Target, the cation transport regulator ChaB from Cyanobacteriota: MTDVRHRIQEKATMLTLENLPQDVKESLPQEAQRMYLAAYNSFLENSKDEQAAARVAWQTIEMNEHYTRGEDGKWHRRKPEEDGGAGDKALGVAPQS

Starting minibinder, 84 residues: SPEEELSKRLVALLTNAVIILIKKIKKALKKGLSEKQVKKILRKTIKKFVKKHAGDLSKDNKAEVSETAFMAGVVTFRYWKARQ

The predicted pose of the binder on its target:
Amino acid sequence: MTDVRHRIQEKATMLTLENLPQDVKESLPQEAQRMYLAAYNSFLENSKDEQAAARVAWQTIEMNEHYTRGEDGKWHRRKPEEDGGAGDKALGVAPQS
Amino acid sequence: SPEEELSKRLVALLTNAVIILIKKIKKALKKGLSEKQVKKILRKTIKKFVKKHAGDLSKDNKAEVSETAFMAGVVTFRYWKARQ
């Protein structure tokens, strides 16, 4: 009996920098792509829930005070120290609502 | 290329760091620790991890590993805390 279940699990397991989702590759700079990948794989290894892993990975990016989404929909590193107040929202407590 | 090798190393370091944090988070949830207490544990754990495994990295790369692991840890803690 071959390991068919292994192959199914293999399909759902890990991302690499090469096979990141296209929207991640197109919208995130390289540093943020590493951040997405690390958060995704670490969560997925424990939870085995791809949708939750993706949500946790995106939230990690969105909460990072060093990144902001530009008008073109692409994320870029915020210019630090120019306006420290603008960065607090990225690391603040997420609203309960 | 050297840039590709660094990028692969950073991914490996980040992933390994967050895996260690996840173990700490699961224990903290069982103990009912507050988010503030969890954040202190994550910072301490990350500091030790970077010193042991990433000491040769530039200041900026160490900051990337530290900040990314911390944020991923906090997001993971909040995700699990909201779910029972």

The site was a mostly helical face of ChaB. Target residues E31 and R34 made one end charged, M35, A38 and S42 ran through the middle, and F43, A52 and V56 formed a hydrophobic patch toward the other end. The binder lay across it with helices 1 and 3. Helix 1 followed the target from R34 to N46, while helix 3 reached from the charged end to the hydrophobic patch.

All structures and binding outcomes here were predicted by computation, and none was measured. Each design was compared with the best one up to that point, called the parent sequence.

## Design 1: L10K+R78H

L10K+R78H gave a poorer predicted binder. On binder helix 1, L10 had rested against target R34, and lysine kept that contact but brought a positive charge next to it. On helix 3, position 78 only grazed the target as either arginine or histidine. Repulsion from R34 was a plausible cause, although the mutations were not tested separately.

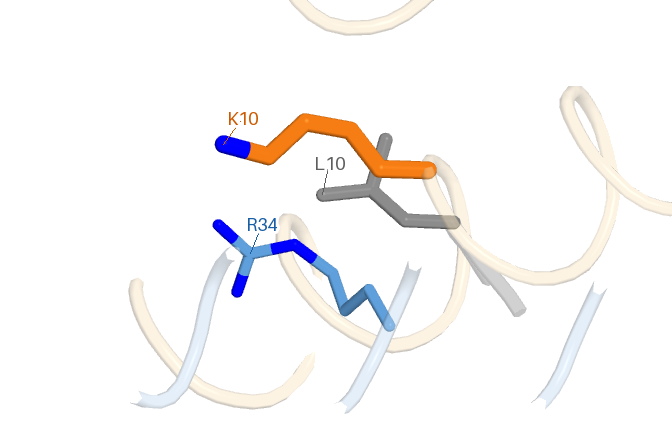
L10K beside target R34, with the old side chain in gray, the new one in orange and target residues in blue. These views use one predicted model apiece and draw its polar contacts as dashes; only those that persist from model to model count as bonds in the text.

## Design 2: E64I

With E64I, predicted affinity fell sharply. Binder E64, on helix 3, had formed a salt bridge with target R34 despite lying close to the like-charged E31. Isoleucine settled against target M35 instead, the pose shifted, and binder L10 and V11 lost some of their packing. Removing the negative charge may have unsettled this whole end of the interface.

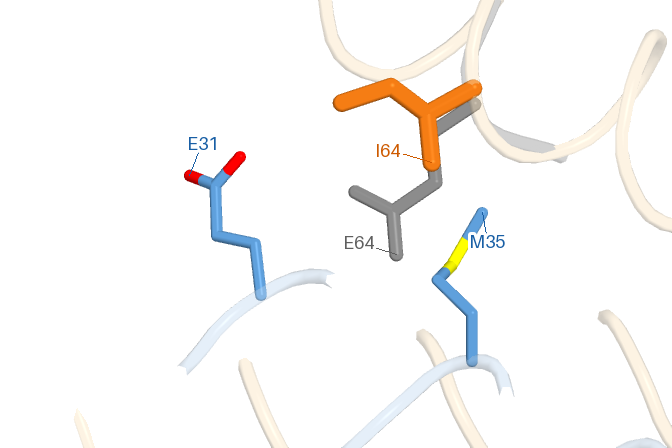
E64I with target E31 and M35, the old binder superimposed on the new pose.

## Design 3: E67R

E67R left computed binding about where it was. The helix 3 glutamate had hydrogen-bonded to target H66, whereas arginine lay against N64 and H66 and formed a salt bridge with E31. One set of polar interactions apparently substituted for another, and the parent sequence was kept.

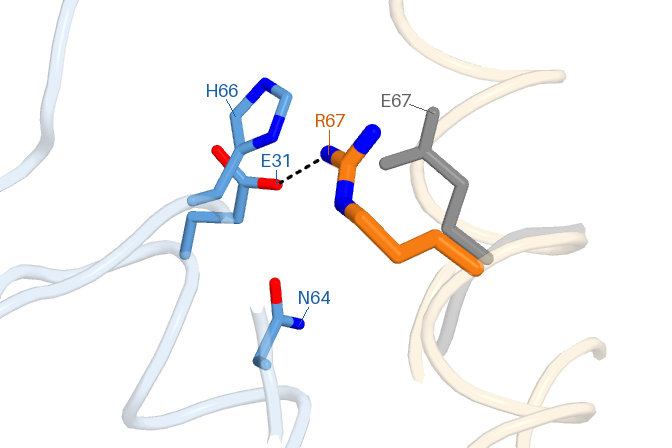
E67R among target E31, N64 and H66.

## Design 4: Y79Q

Y79Q underperformed in silico. Near the end of binder helix 3, the tyrosine had contacted target F43, A52, R55 and V56, with a hydrogen bond to R55. Glutamine retained only the V56 contact. A smaller, polar side chain probably could not cover this largely hydrophobic patch as the ring had.

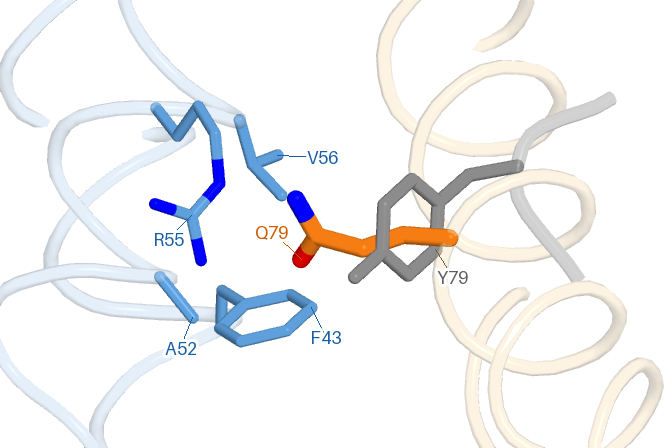
Y79Q facing target F43, A52, R55 and V56.

## Design 5: E4L+V18I

Predicted affinity increased with E4L+V18I, and this became the parent sequence. Both positions were on binder helix 1, where residue 4 made no lasting target contact before or after. V18 had touched target S42, and the extra carbon of isoleucine extended the packing to A38. That may have helped, but the gain could not be assigned to either mutation alone.

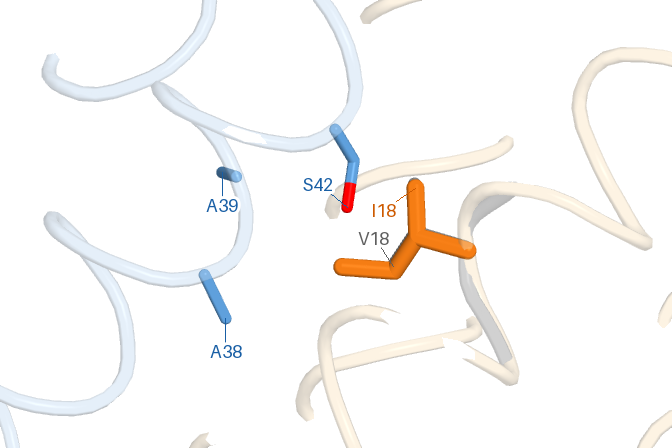
V18I near target A38, A39 and S42, the old binder overlaid on the new pose.

## Design 6: K59Y

K59Y made little difference to predicted affinity and was not kept. Neither side chain engaged the target consistently from this spot early in helix 3. Farther along, binder F70 and V74 lost contacts with target L91 and M63, respectively, at no evident cost.

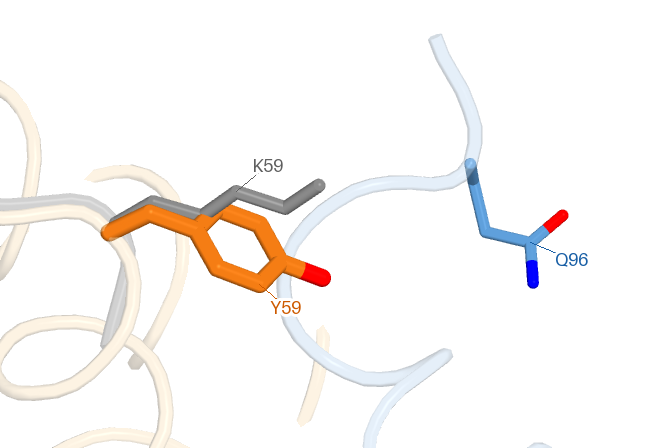
K59Y shown with target Q96.

## Design 7: T76I

T76I produced a better predicted binder and was carried forward. The helix 3 threonine had leaned on target F43, and isoleucine reached both F43 and V56. Both residues are beta-branched, but replacing the hydroxyl with a larger hydrocarbon group probably suited these nonpolar neighbors. Elsewhere, binder T15 exchanged its backbone hydrogen bond to target S42 for a packing contact.

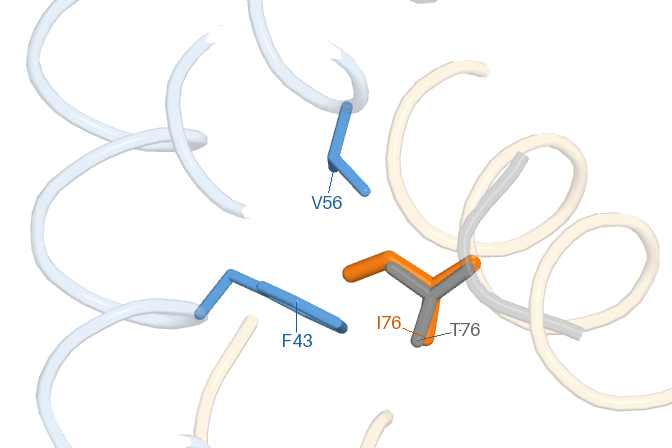
T76I next to target F43 and V56.

## Design 8: L4F+Y79F

Computed binding held steady with L4F+Y79F, so neither mutation was retained. Binder L4 had only brushed target L17, while phenylalanine packed against L17 and E18. At position 79, phenylalanine preserved the contacts with target F43, A52, R55 and V56. This suggested that the ring mattered more than the hydroxyl, though the two mutations could have offset each other.

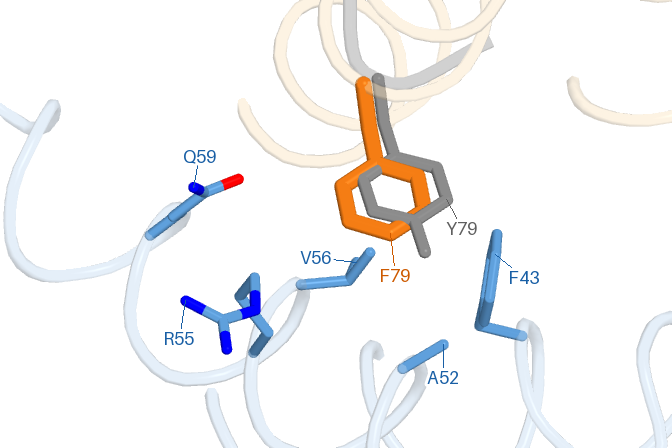
Y79F with target F43, A52, R55, V56 and Q59.

## Design 9: I22Q

I22Q performed much like the parent sequence in silico and was set aside. On binder helix 1, isoleucine had packed against target S42 and N46. Glutamine hydrogen-bonded to N46 and the backbone of S42 and also touched F43, while binder W80 lost its contact with N46. This partly polar surface seemed to accept either kind of side chain.

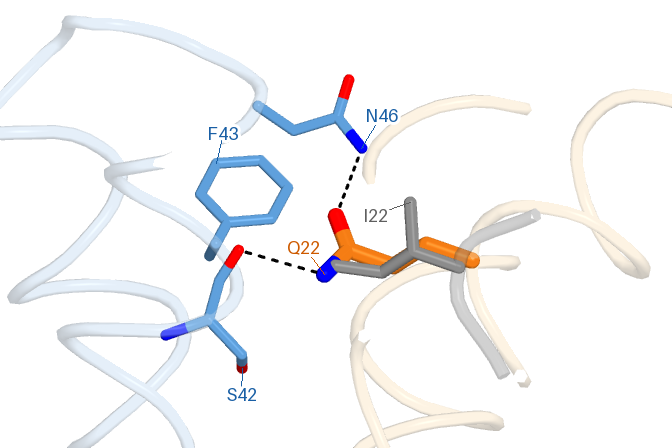
I22Q alongside target S42, F43 and N46.

## Design 10: I76E

Predicted affinity decreased with I76E. Glutamate still touched target F43 but no longer reached V56, and binder T15, I19 and I22 lost packing along target S42 and N46. A carboxylate is costly to strip of water, and the hydrophobic patch presumably offered little in return.

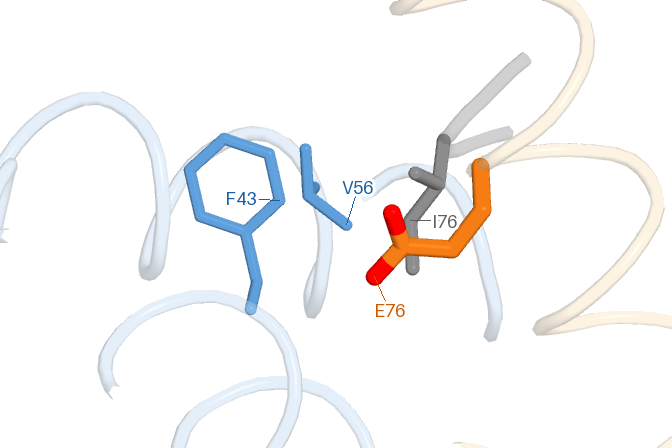
I76E beside target F43 and V56.

## Design 11: E64D

E64D left predicted affinity essentially unchanged, and glutamate stayed. The shorter aspartate had no persistent target contact, giving up both the salt bridge to R34 and the close approach to E31. The bridge itself therefore looked dispensable. Taken with E64I, this pointed to a general preference for an acidic residue at this binder position.

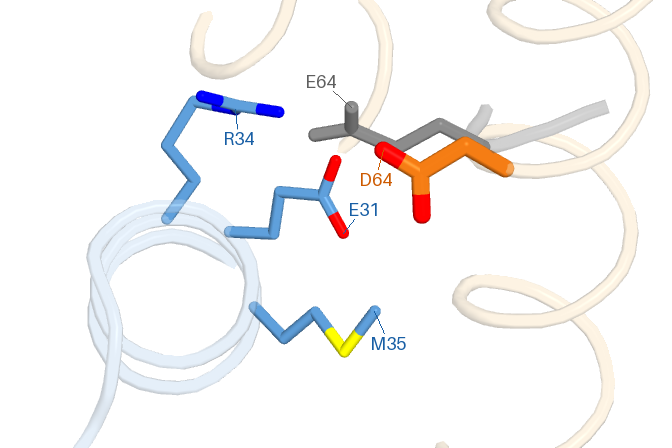
E64D near target E31, R34 and M35.

## Design 12: E64R

E64R was a far poorer predicted binder. Arginine formed a salt bridge with target E31 in place of the one with R34, and binder I22 lost its packing against target S42. The exchange of ion pairs did not by itself explain so large a drop. A positive charge near R34 may have been unfavorable, consistent with only the acidic residues faring well here.

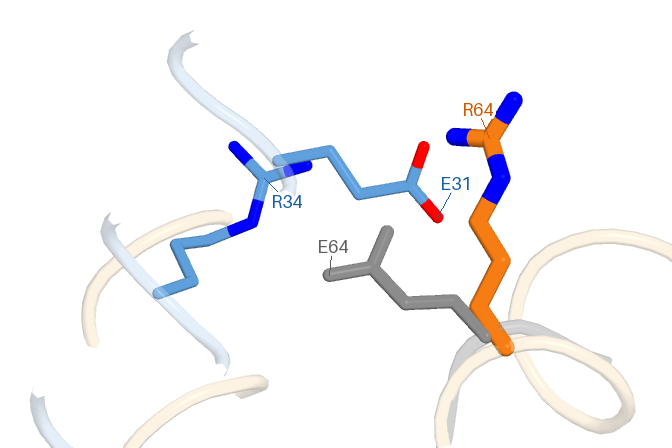
E64R with target E31 and R34.

## Design 13: L14Y+Y79V

Computed binding went down steeply with L14Y+Y79V. On binder helix 1, L14 had contacted target A38, and the bulkier tyrosine also met R34 and M35. Valine at 79 merely skimmed the patch that the ring had covered, and binder I76 lost target V56. Losing the ring fitted the Y79Q result, but crowding at position 14 could also have contributed.

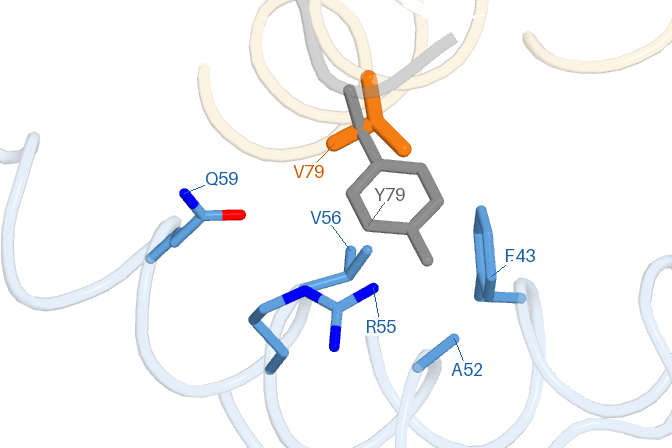
Y79V facing target F43, A52, R55, V56 and Q59.

## Design 14: L14A

L14A outperformed the parent sequence in silico and replaced it. Alanine hardly reached target A38, against which leucine had packed, and binder V11 and I22 lost contacts with target L17 and S42, respectively. On helix 3, however, E67 gained packing with target M35 and a hydrogen bond to N64, while coming close to the like-charged E31. The smaller side chain may have let the helices seat differently, since its own contacts did not explain the gain.

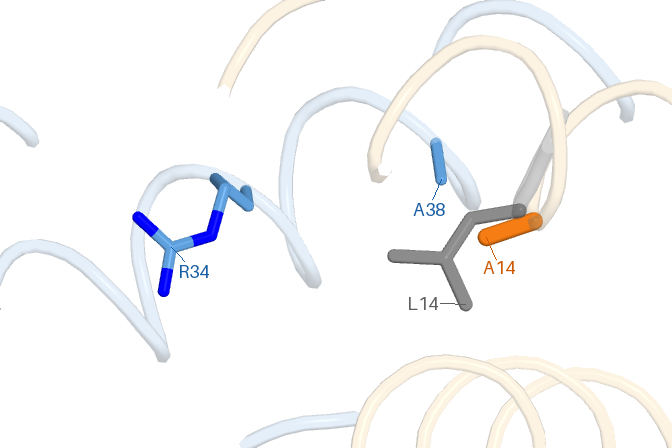
L14A next to target R34 and A38.

## Design 15: T15I+R83Y

T15I+R83Y caused a large fall in predicted affinity. In the parent sequence, binder T15 sat against target S42, and binder R83, at the end of helix 3, lay near the like-charged target R55. The variant could not be placed reliably on the target, so there were no new contacts to interpret. Isoleucine may have fitted poorly in the middle of the interface, but either mutation could have been responsible.

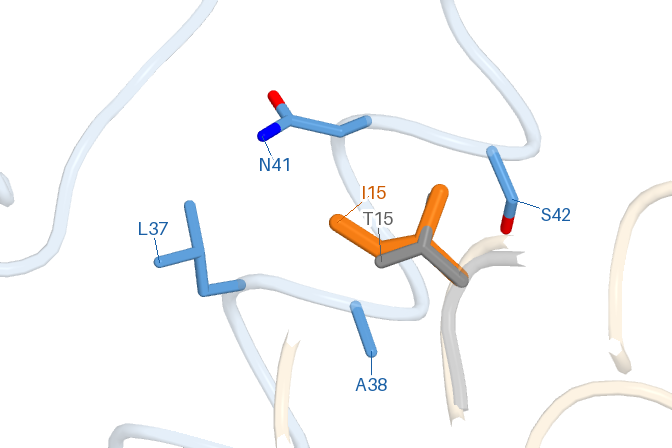
T15I with target L37, A38, N41 and S42, the variant superimposed on the earlier design's pose.

## Design 16: W80M

With W80M, computed binding stayed about level, and the mutation was dropped. The helix 3 tryptophan had contacted target F43 and N46. Methionine kept only F43, which binder I22 now touched as well. A flexible hydrophobic side chain seemed sufficient at this position.

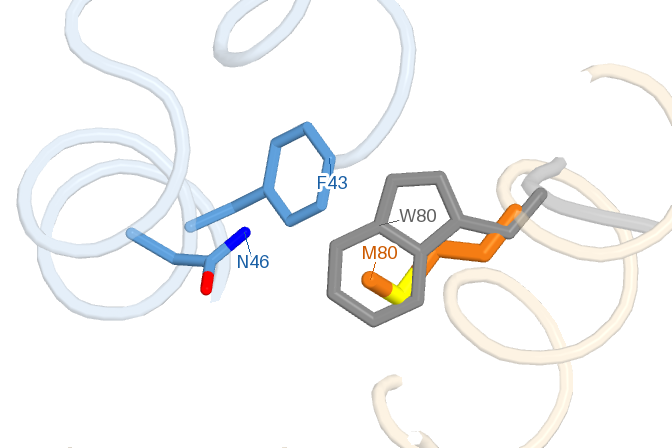
W80M beside target F43 and N46.

## Design 17: I18N

I18N was a comparable predicted binder and was not adopted. Isoleucine had packed against target A38 and S42, whereas asparagine gave up A38 and added a hydrogen bond to S42. Binder I22 also regained its S42 contact. Hydrogen bonding may have compensated for lost packing, so position 18 did not appear to need a hydrophobic residue in this background.

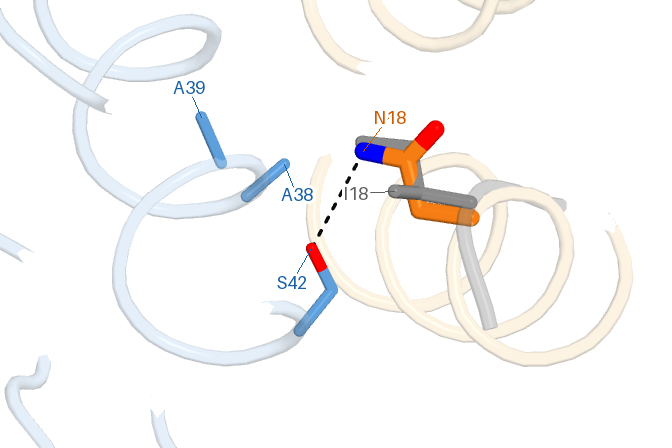
I18N near target A38, A39 and S42.

## Design 18: A63L+A72L

A63L+A72L underperformed by a wide margin in silico. Both sat on binder helix 3, where position 63 had no stable target contact with either residue. A72 had lightly touched target A39 and T60, and leucine packed against A39, but binder I19, E67 and I76 lost their respective contacts with target S42, M35 and V56. Added bulk at 72 may have wedged the surfaces apart, although an effect of A63L could not be excluded.

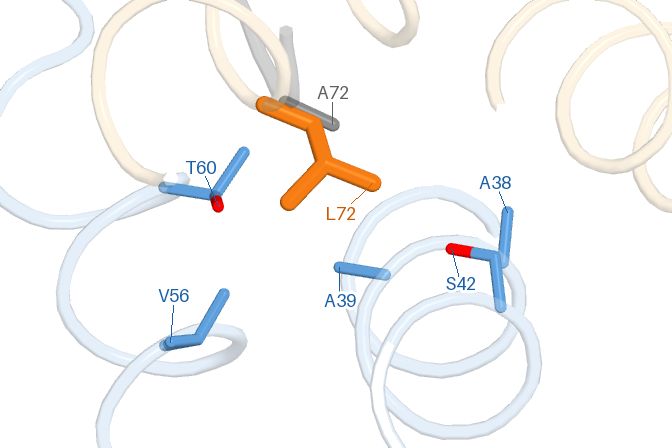
A72L among target A38, A39, S42, V56 and T60.

## Design 19: R83Q

Predicted affinity scarcely moved with R83Q, and the parent sequence stood. Glutamine removed the binder's positive charge near target R55 but formed no regular contact of its own. Any repulsion at this end of the helix was probably weak.

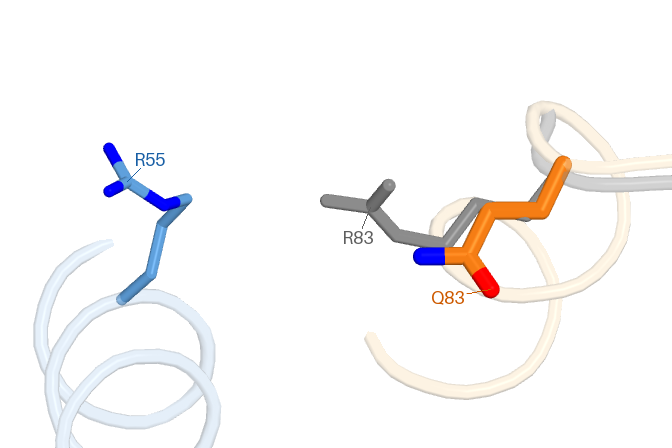
R83Q shown with target R55.

## The final sequence

The best was design 14, which carried E4L+L14A+V18I+T76I. It was a far better predicted binder than the start, and its interface was modelled with confidence.

Final sequence: SPELELSKRLVALATNAIIILIKKIKKALKKGLSEKQVKKILRKTIKKFVKKHAGDLSKDNKAEVSETAFMAGVVIFRYWKARQ

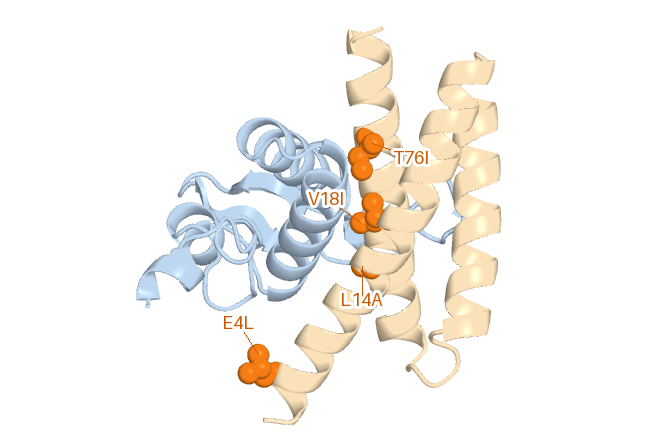
The whole final complex, with the target in pale blue, the binder in pale orange and side chains that differ from the start as orange spheres.

On this face of ChaB, the predictions favored hydrophobic cover for target F43, A52 and V56, supplied by an isoleucine at binder position 76 and an aromatic ring at 79, with either tryptophan or methionine at 80. Near target R34 they favored an acidic residue at binder position 64 and, less certainly, leucine over lysine at 10.

In the middle, opposite target A38, A39 and S42, they favored alanine at binder position 14. Paired mutations also argued tentatively for keeping binder T15 and A72. Positions 18 and 22 each accepted either isoleucine or a hydrogen-bonding amide, and the substitutions at 59, 67 and 83 mattered little.

The changes to avoid, on these predictions, were a hydrophobic or positive residue at 64, a carboxylate at 76, loss of the ring at 79 and, probably, extra bulk in the middle of the interface.